The target is an integrase DNA-binding domain-containing protein from an unclassified Magnetospirillum.

Target sequence, possibly a single domain: MAKKSAHGEAFLTYFHAKRGVLMSCHEDGVTLYRTPFSNGWKLFARKKADWTIEDWKAAKRRSAEQQPWWAREIRTLPSRATLQRWLEDSMCEATCGADVEHDGYGPGGSPSWLLALHLI

Starting nanobody, numbered sequentially like the target: QVQLVESGGGLAQAGGSLRLSCAASGRINDDYLMAWFRQPPGKEREFVAAGLWGGSSGYYADSVKGRFTISRDNAKNTVYLQMNSLKPEDTAVYYCAAVDLSYDSPDGVLRYWGQGTQVTVSS

A model of the two together, with the target as the first chain:
């Protein structure tokens, strides 16, 4: 069961493909990020004071919609332990869940998690 | 802060061998993923090999499996790429990279790059 943050539940969660991080956008105007290596969620940014919350939320939804197709359904990250195991294995998973080589792509073109997280 | 300096490149004959070195200045620990990439003439940089500093296994692109071996010397703070059975298509600028898996930021992983060393394989 996921804990609610100090900022409440996110209205939007998306994977930022260029950065390789998961973003969490909250009703109070806070954006948090995490990687598989972070200890929980960390502050990314706060809404500027002179923006309305409605315009800010719309801008965040547009940012999520501009991600590559394979990133749009990502809502969770593999754990640090899972990534470390994959780094010791001959295979890992693509973001779609398929078993792939470390620098491989699943059916439909989803990258391996190592590629998606910019590890390789 | 880590700086990476590659050496050991040069001219080799097909079937020959070279060993590339990547000396790190700064602290390298078990949570670093060390990697080699290469950029052939007119092509994009491509993955060659990787391994955890603290691990025992290496991972290789299909084109180099069985011919190249990544290794490290903790005392010298150095990663190696042993390149055997060289082919003309191995001609490229080879880059060492390090990813600090213990560091996180809103820009994702912290990756360091060397400046590269040229490998040329003639037939």
């Amino acid at each position: 069961m996921a804990k609610k943050s100090a900022h409440g539940e996110a209205f939007l969660t998306y994977f930022h493909a260029k950065r390789g991080v998961l973003m969490s956008c909250h009703e109070d105007g806070v954006t948090l990020y995490r990687t598989p290596f972070s200890n929980g969620w960390k502050l990314f940014a706060r809404k500027k004071a002179d923006w309305t919350i409605e315009d800010w939320k719309a801008a965040k939804r547009r940012s999520a919609e501009q991600q590559p197709w394979w990133a749009r359904e990502i809502r969770t990250l593999p754990s640090r332990a899972t990534l470390q195991r994959w780094l010791e294995d001959s295979m890992c998973e693509a973001t779609c869940g398929a078993d792939v080589e470390h620098d491989g792509y699943g059916p439909g073109g989803s990258p391996s998690w190592l590629l998606a997280l910019h590890l390789i | 802060q880590v700086q990476l300096v590659e050496s050991g490149g040069g001219l080799a004959q097909a079937g020959g061998s070279l060993r590339l070195s990547c000396a790190a200045s700064g602290r390298i620990n078990d949570d670093y993923l060390m990697a080699w990439f290469r950029q052939p003439p007119g092509k994009e940089r491509e993955f060659v090999a990787a391994g955890l500093w603290g691990g025992s296994s290496g991972y290789y692109a299909d084109s180099v499996k069985g011919r190249f071996t990544i290794s490290r010397d903790n005392a010298k703070n150095t990663v190696y790429l042993q390149m055997n059975s060289l082919k003309p298509e191995d001609t490229a600028v080879y880059y060492c990279a390090a990813v600090d898996l213990s560091y996180d930021s809103p820009d994702g992983v912290l990756r360091y790059w060397g400046q590269g060393t040229q490998v040329t394989v003639s037939s």

All structures and binding changes here are computed predictions, and none has been measured in the lab.

The first candidate is G55K, in the binder's CDR2, where the glycine has no consistent contact with the target. It is predicted to bind better and becomes the best design so far. The lysine lies against target E88. No salt bridge is evident, so the gain probably comes from added contact, perhaps helped by a positive charge near an acidic residue.

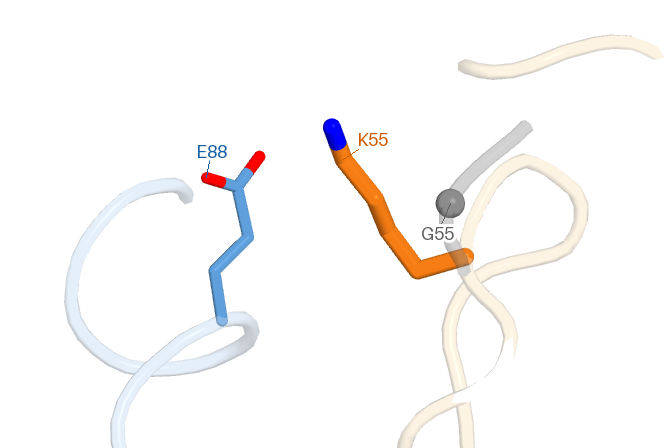
Close-up of G55K beside target E88, with the old side chain in gray, the new one in orange and target residues in blue. Dashes in these pictures mark polar contacts in a single prediction; the text counts only contacts that most of the models share.

D107V+G108A changes neighboring CDR3 residues. D107 forms a salt bridge with target R19, while G108 grazes target R19, V21 and T35. The modelled interface deteriorates sharply, and both mutations are dropped. V107 only brushes R19 and V21. A108 gains a backbone hydrogen bond with R19, but binder P106 loses its own, and binder F47 leaves target D103. Losing a polar partner for R19 or crowding the glycine site could each be responsible.

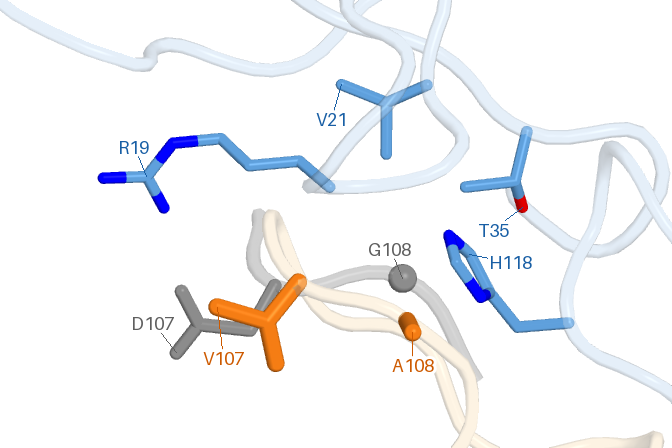
Close-up of D107V+G108A with target R19, V21, T35 and H118.

L52T replaces a CDR2 leucine that rests against L87, on a target helix. This candidate is a poorer predicted binder and is set aside. The threonine scarcely reaches L87, which suggests that a shorter, more polar side chain cannot sustain the hydrophobic contact.

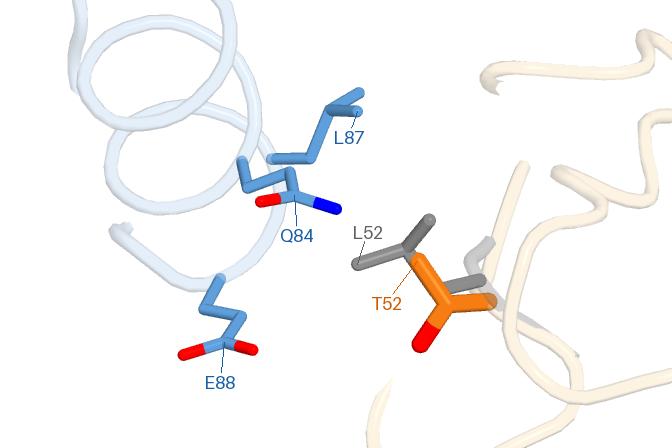
Close-up of L52T with target Q84, L87 and E88.

G108R alone alters the CDR3 glycine that skims target R19, V21 and T35. It ranks far lower than the best design so far, and the glycine stays. The complex cannot be modelled with confidence, so there are no new contacts to interpret. Both candidates with a side chain here fare badly, consistent with tight space or a backbone shape that needs glycine.

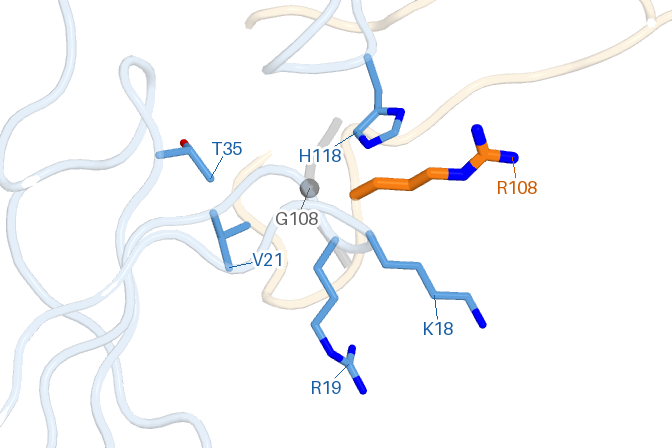
Close-up of G108R with target K18, R19, V21, T35 and H118.

Next is D104F in CDR3. The aspartate hydrogen-bonds to target Y33, touches T35 and S38, and forms a salt bridge with K42. The mutation is predicted to stabilize the complex and joins G55K in the best design so far. The phenylalanine sits against target Y33, F37, S38 and K42, while binder R111 loses a hydrogen bond to the backbone of target L119. A ring among aromatic neighbors and the hydrocarbon stem of a lysine appears to be worth more than the polar bonds given up.

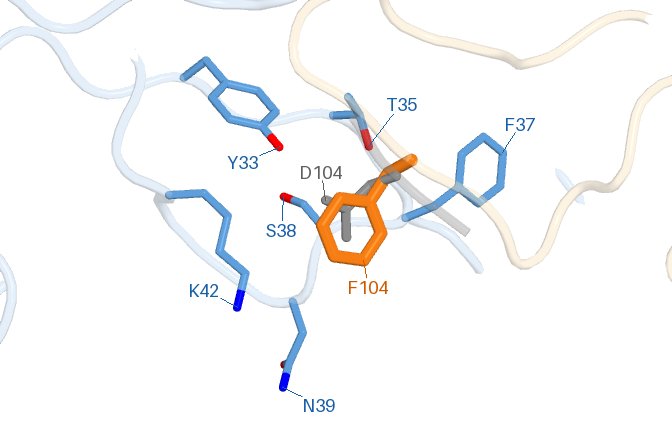
Close-up of D104F with target Y33, T35, F37, S38, N39 and K42.

L52G removes the CDR2 side chain that contacts target L87. The candidate is predicted to bind much worse and is discarded. The glycine keeps no regular contact with the target. Target R80 gains a salt bridge with binder D31 and a backbone hydrogen bond with binder L101, but these do not compensate. With leucine ahead of threonine and glycine further behind, this position seems to need hydrophobic bulk.

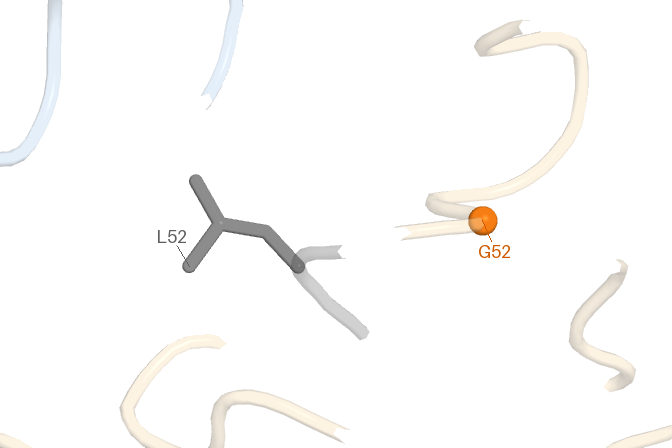
Close-up of L52G with the old binder laid onto the new pose, where no target residue is near enough to be drawn.

Y59V+D107N pairs a CDR2 mutation with one in CDR3. Y59 lies against target H102 and I120, and D107 has its salt bridge with target R19. The modelled interface improves, and both are carried forward. V59 touches L87 and H102, and N107 hydrogen-bonds to R19. Elsewhere, binder D31 forms a salt bridge with target R80, binder L52 reaches target Q84, and binder R111 regains its bond to the target L119 backbone. The smaller valine may let the binder settle closer to the helix, but neither mutation is tested alone, so the credit belongs to the pair.

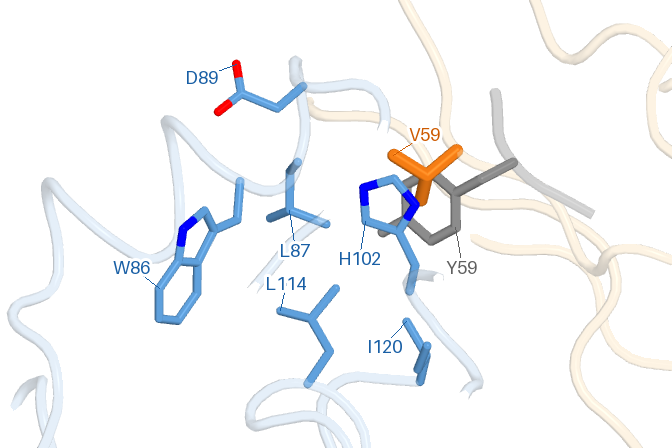
Close-up of Y59V with target W86, L87, D89, H102, L114 and I120.

V59I adds a carbon to the CDR2 valine that contacts target L87 and H102. It ranks about level with the best design so far, which keeps its valine. The isoleucine meets the same residues, so either branched hydrophobic side chain seems to fit.

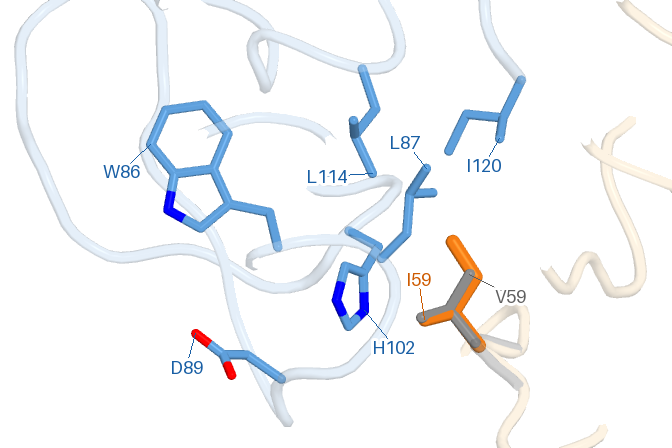
Close-up of V59I with target W86, L87, D89, H102, L114 and I120.

In CDR1, D31E lengthens the acidic residue paired with target R80. Predicted binding is essentially unchanged, and D31 stays. The glutamate makes the same salt bridge, probably because the flexible arginine can accommodate either length.

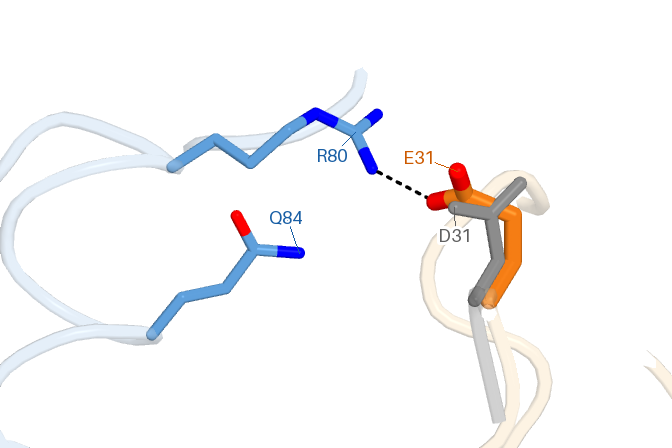
Close-up of D31E with target R80 and Q84.

R111K swaps a CDR3 arginine that hydrogen-bonds to the backbone of target H118 and L119. The candidate is a comparable predicted binder and is not adopted. The lysine keeps only the bond to H118. A long, positively charged donor reaching this stretch of backbone appears to be enough.

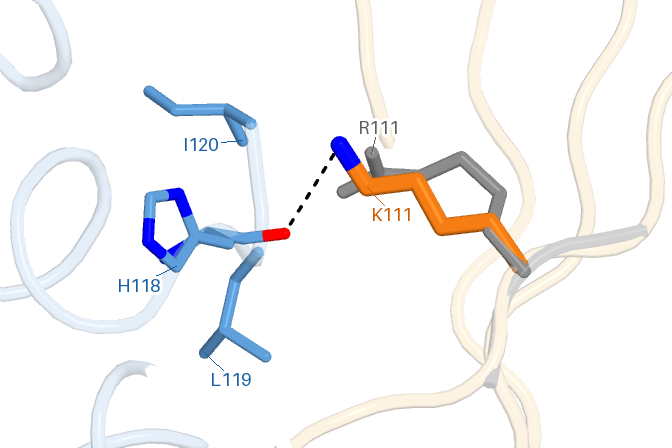
Close-up of R111K with target H118, L119 and I120.

L33F+R111Y places aromatic residues in CDR1 and CDR3. Binder L33 rests on target L87 and L119, and R111 bonds to the backbone of target H118 and L119. The pair is predicted to destabilize the complex severely, and neither is kept. F33 touches the same leucines, Y111 bonds only to L119, and binder F47 loses contact with target D103. The ring at 33 may be too bulky, or the loss of charge and of the H118 bond at 111 may be costly; this candidate cannot separate the two.

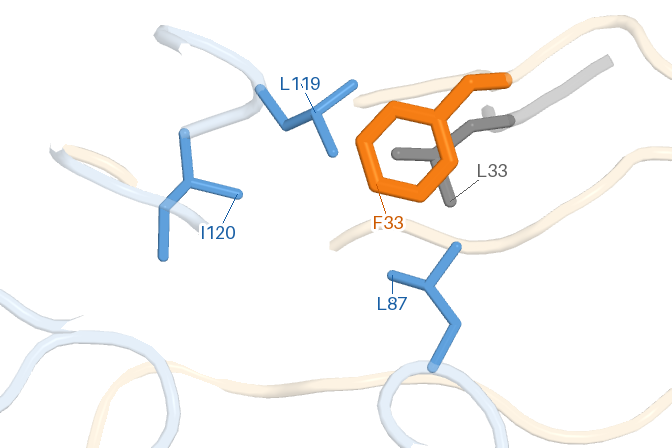
Close-up of L33F with target L87, L119 and I120.

K55G+F104D restores two starting residues. In CDR2, K55 lies along target E88, and in CDR3, F104 contacts target Y33, F37, S38 and K42. The candidate ranks lower, so K55 and F104 remain. G55 hardly touches E88. D104 recovers its hydrogen bond to Y33 and salt bridge with K42, and also contacts T35, F37 and S38. Binder D31 and S57 gain hydrogen bonds to target Q84 and E88, respectively. The extra polar bonds apparently do not make up for the larger side chains, in agreement with the earlier single mutations.

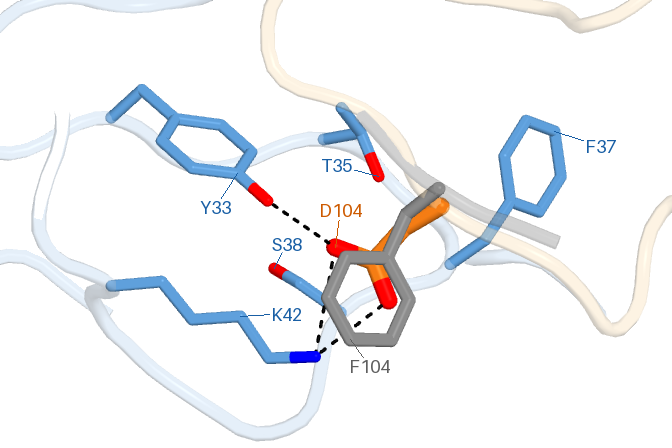
Close-up of F104D with target Y33, T35, F37, S38 and K42.

P106E changes a CDR3 proline that lies against target Y33 and F44 and makes a backbone hydrogen bond to target R19. The modelled interface holds roughly steady, and the proline is retained. The glutamate preserves all these contacts. The hydrogen bond comes from the main chain, and the glutamate's methylene groups may stand in for the proline ring against the aromatics.

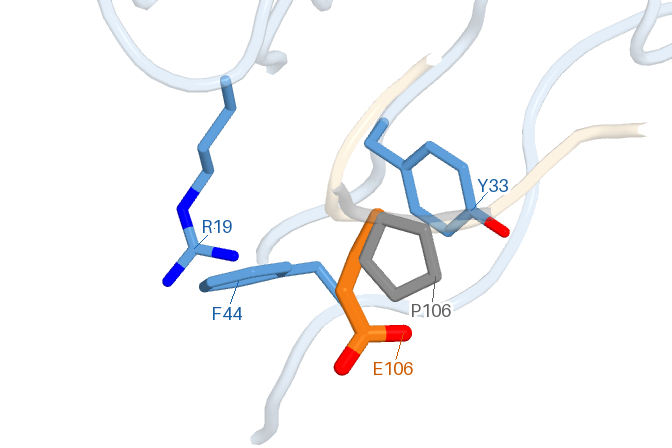
Close-up of P106E with target R19, Y33 and F44.

With N107E, the CDR3 asparagine that hydrogen-bonds to target R19 becomes an acid. The candidate is predicted to bind about as well as the best design so far, so N107 stays. The glutamate forms a salt bridge with R19, while binder F104 loses contact with target Y33. These changes may offset each other, or R19 may simply need a polar partner, charged or not.

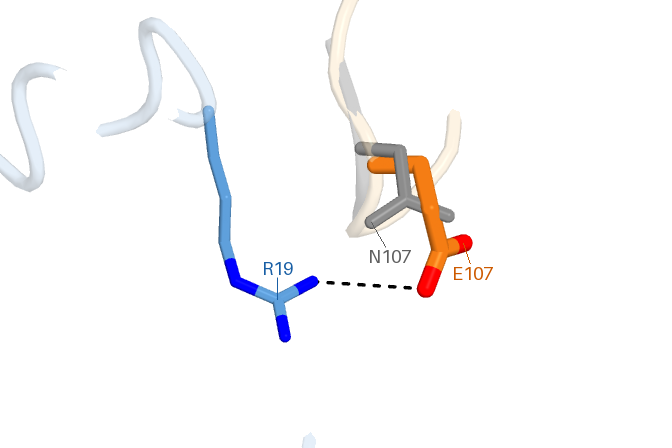
Close-up of N107E with target R19.

R111N shortens the CDR3 residue that bonds to the backbone of target H118 and L119. This is a far poorer predicted binder, and the arginine is kept. The asparagine makes no lasting contact with the target. Since lysine is tolerated, the likely requirement is length together with positive charge, which would also fit the poor result for the candidate containing tyrosine here.

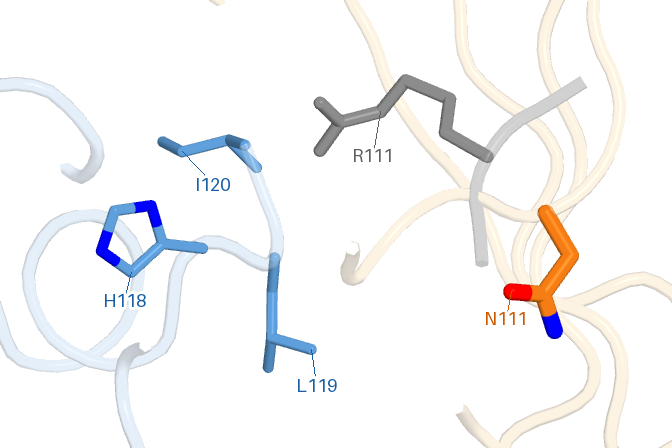
Close-up of R111N with target H118, L119 and I120.

S102Y+S105I enlarges two CDR3 serines. S102 lightly touches target F37 and R80, and S105 grazes target V21, Y33 and T35. The modelled interface deteriorates greatly, and both serines stay. Y102 lies against F37 and R80 and hydrogen-bonds to R80, while I105 only brushes Y33. Binder F104 trades target Y33 for T35, binder D31 loses its salt bridge with R80, and binder L52 leaves target Q84. The added bulk may displace established contacts, though the blame cannot be assigned to either mutation alone.

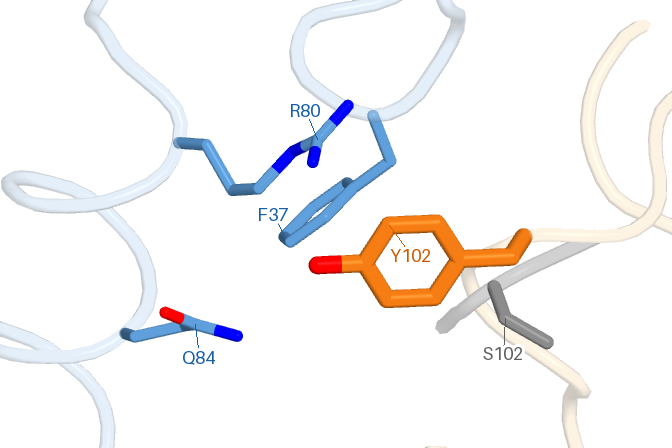
Close-up of S102Y with target F37, R80 and Q84.

The best design overall is G55K+Y59V+D104F+D107N. It is predicted to bind much better than the starting nanobody, and its interface is modelled with confidence.

Final sequence: QVQLVESGGGLAQAGGSLRLSCAASGRINDDYLMAWFRQPPGKEREFVAAGLWGKSSGVYADSVKGRFTISRDNAKNTVYLQMNSLKPEDTAVYYCAAVDLSYFSPNGVLRYWGQGTQVTVSS

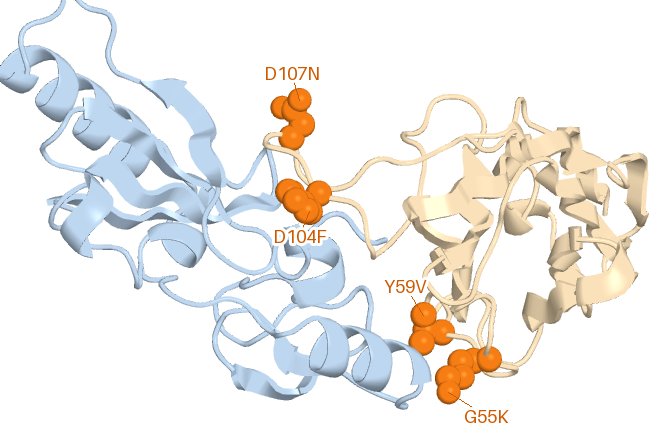
The whole final complex, with the target in pale blue, the binder in pale orange and the side chains that differ from the start as orange spheres.

The predictions favor a binder that covers target L87 with aliphatic side chains: leucines at 33 and 52, and valine or isoleucine at 59. Beside this patch, they favor lysine at 55 against target E88. In CDR3, phenylalanine is preferred to aspartate at 104, facing target Y33, F37 and K42, and position 111 needs a long basic residue to reach the backbone around target H118. Binder framework residues F37 and F47 against target I120, and K65 paired with target E101, also contribute contacts but are untested.

Other positions allow some choice. Either acid at 31 pairs with target R80, proline or glutamate serves at 106, and asparagine or glutamate at 107 partners target R19. The predictions argue against shrinking L52, shortening R111 or replacing G108, and against the combinations D107V+G108A, L33F+R111Y and S102Y+S105I. On this surface, they do not reward an extra salt bridge or hydrogen bond that comes at the expense of well-fitted contacts.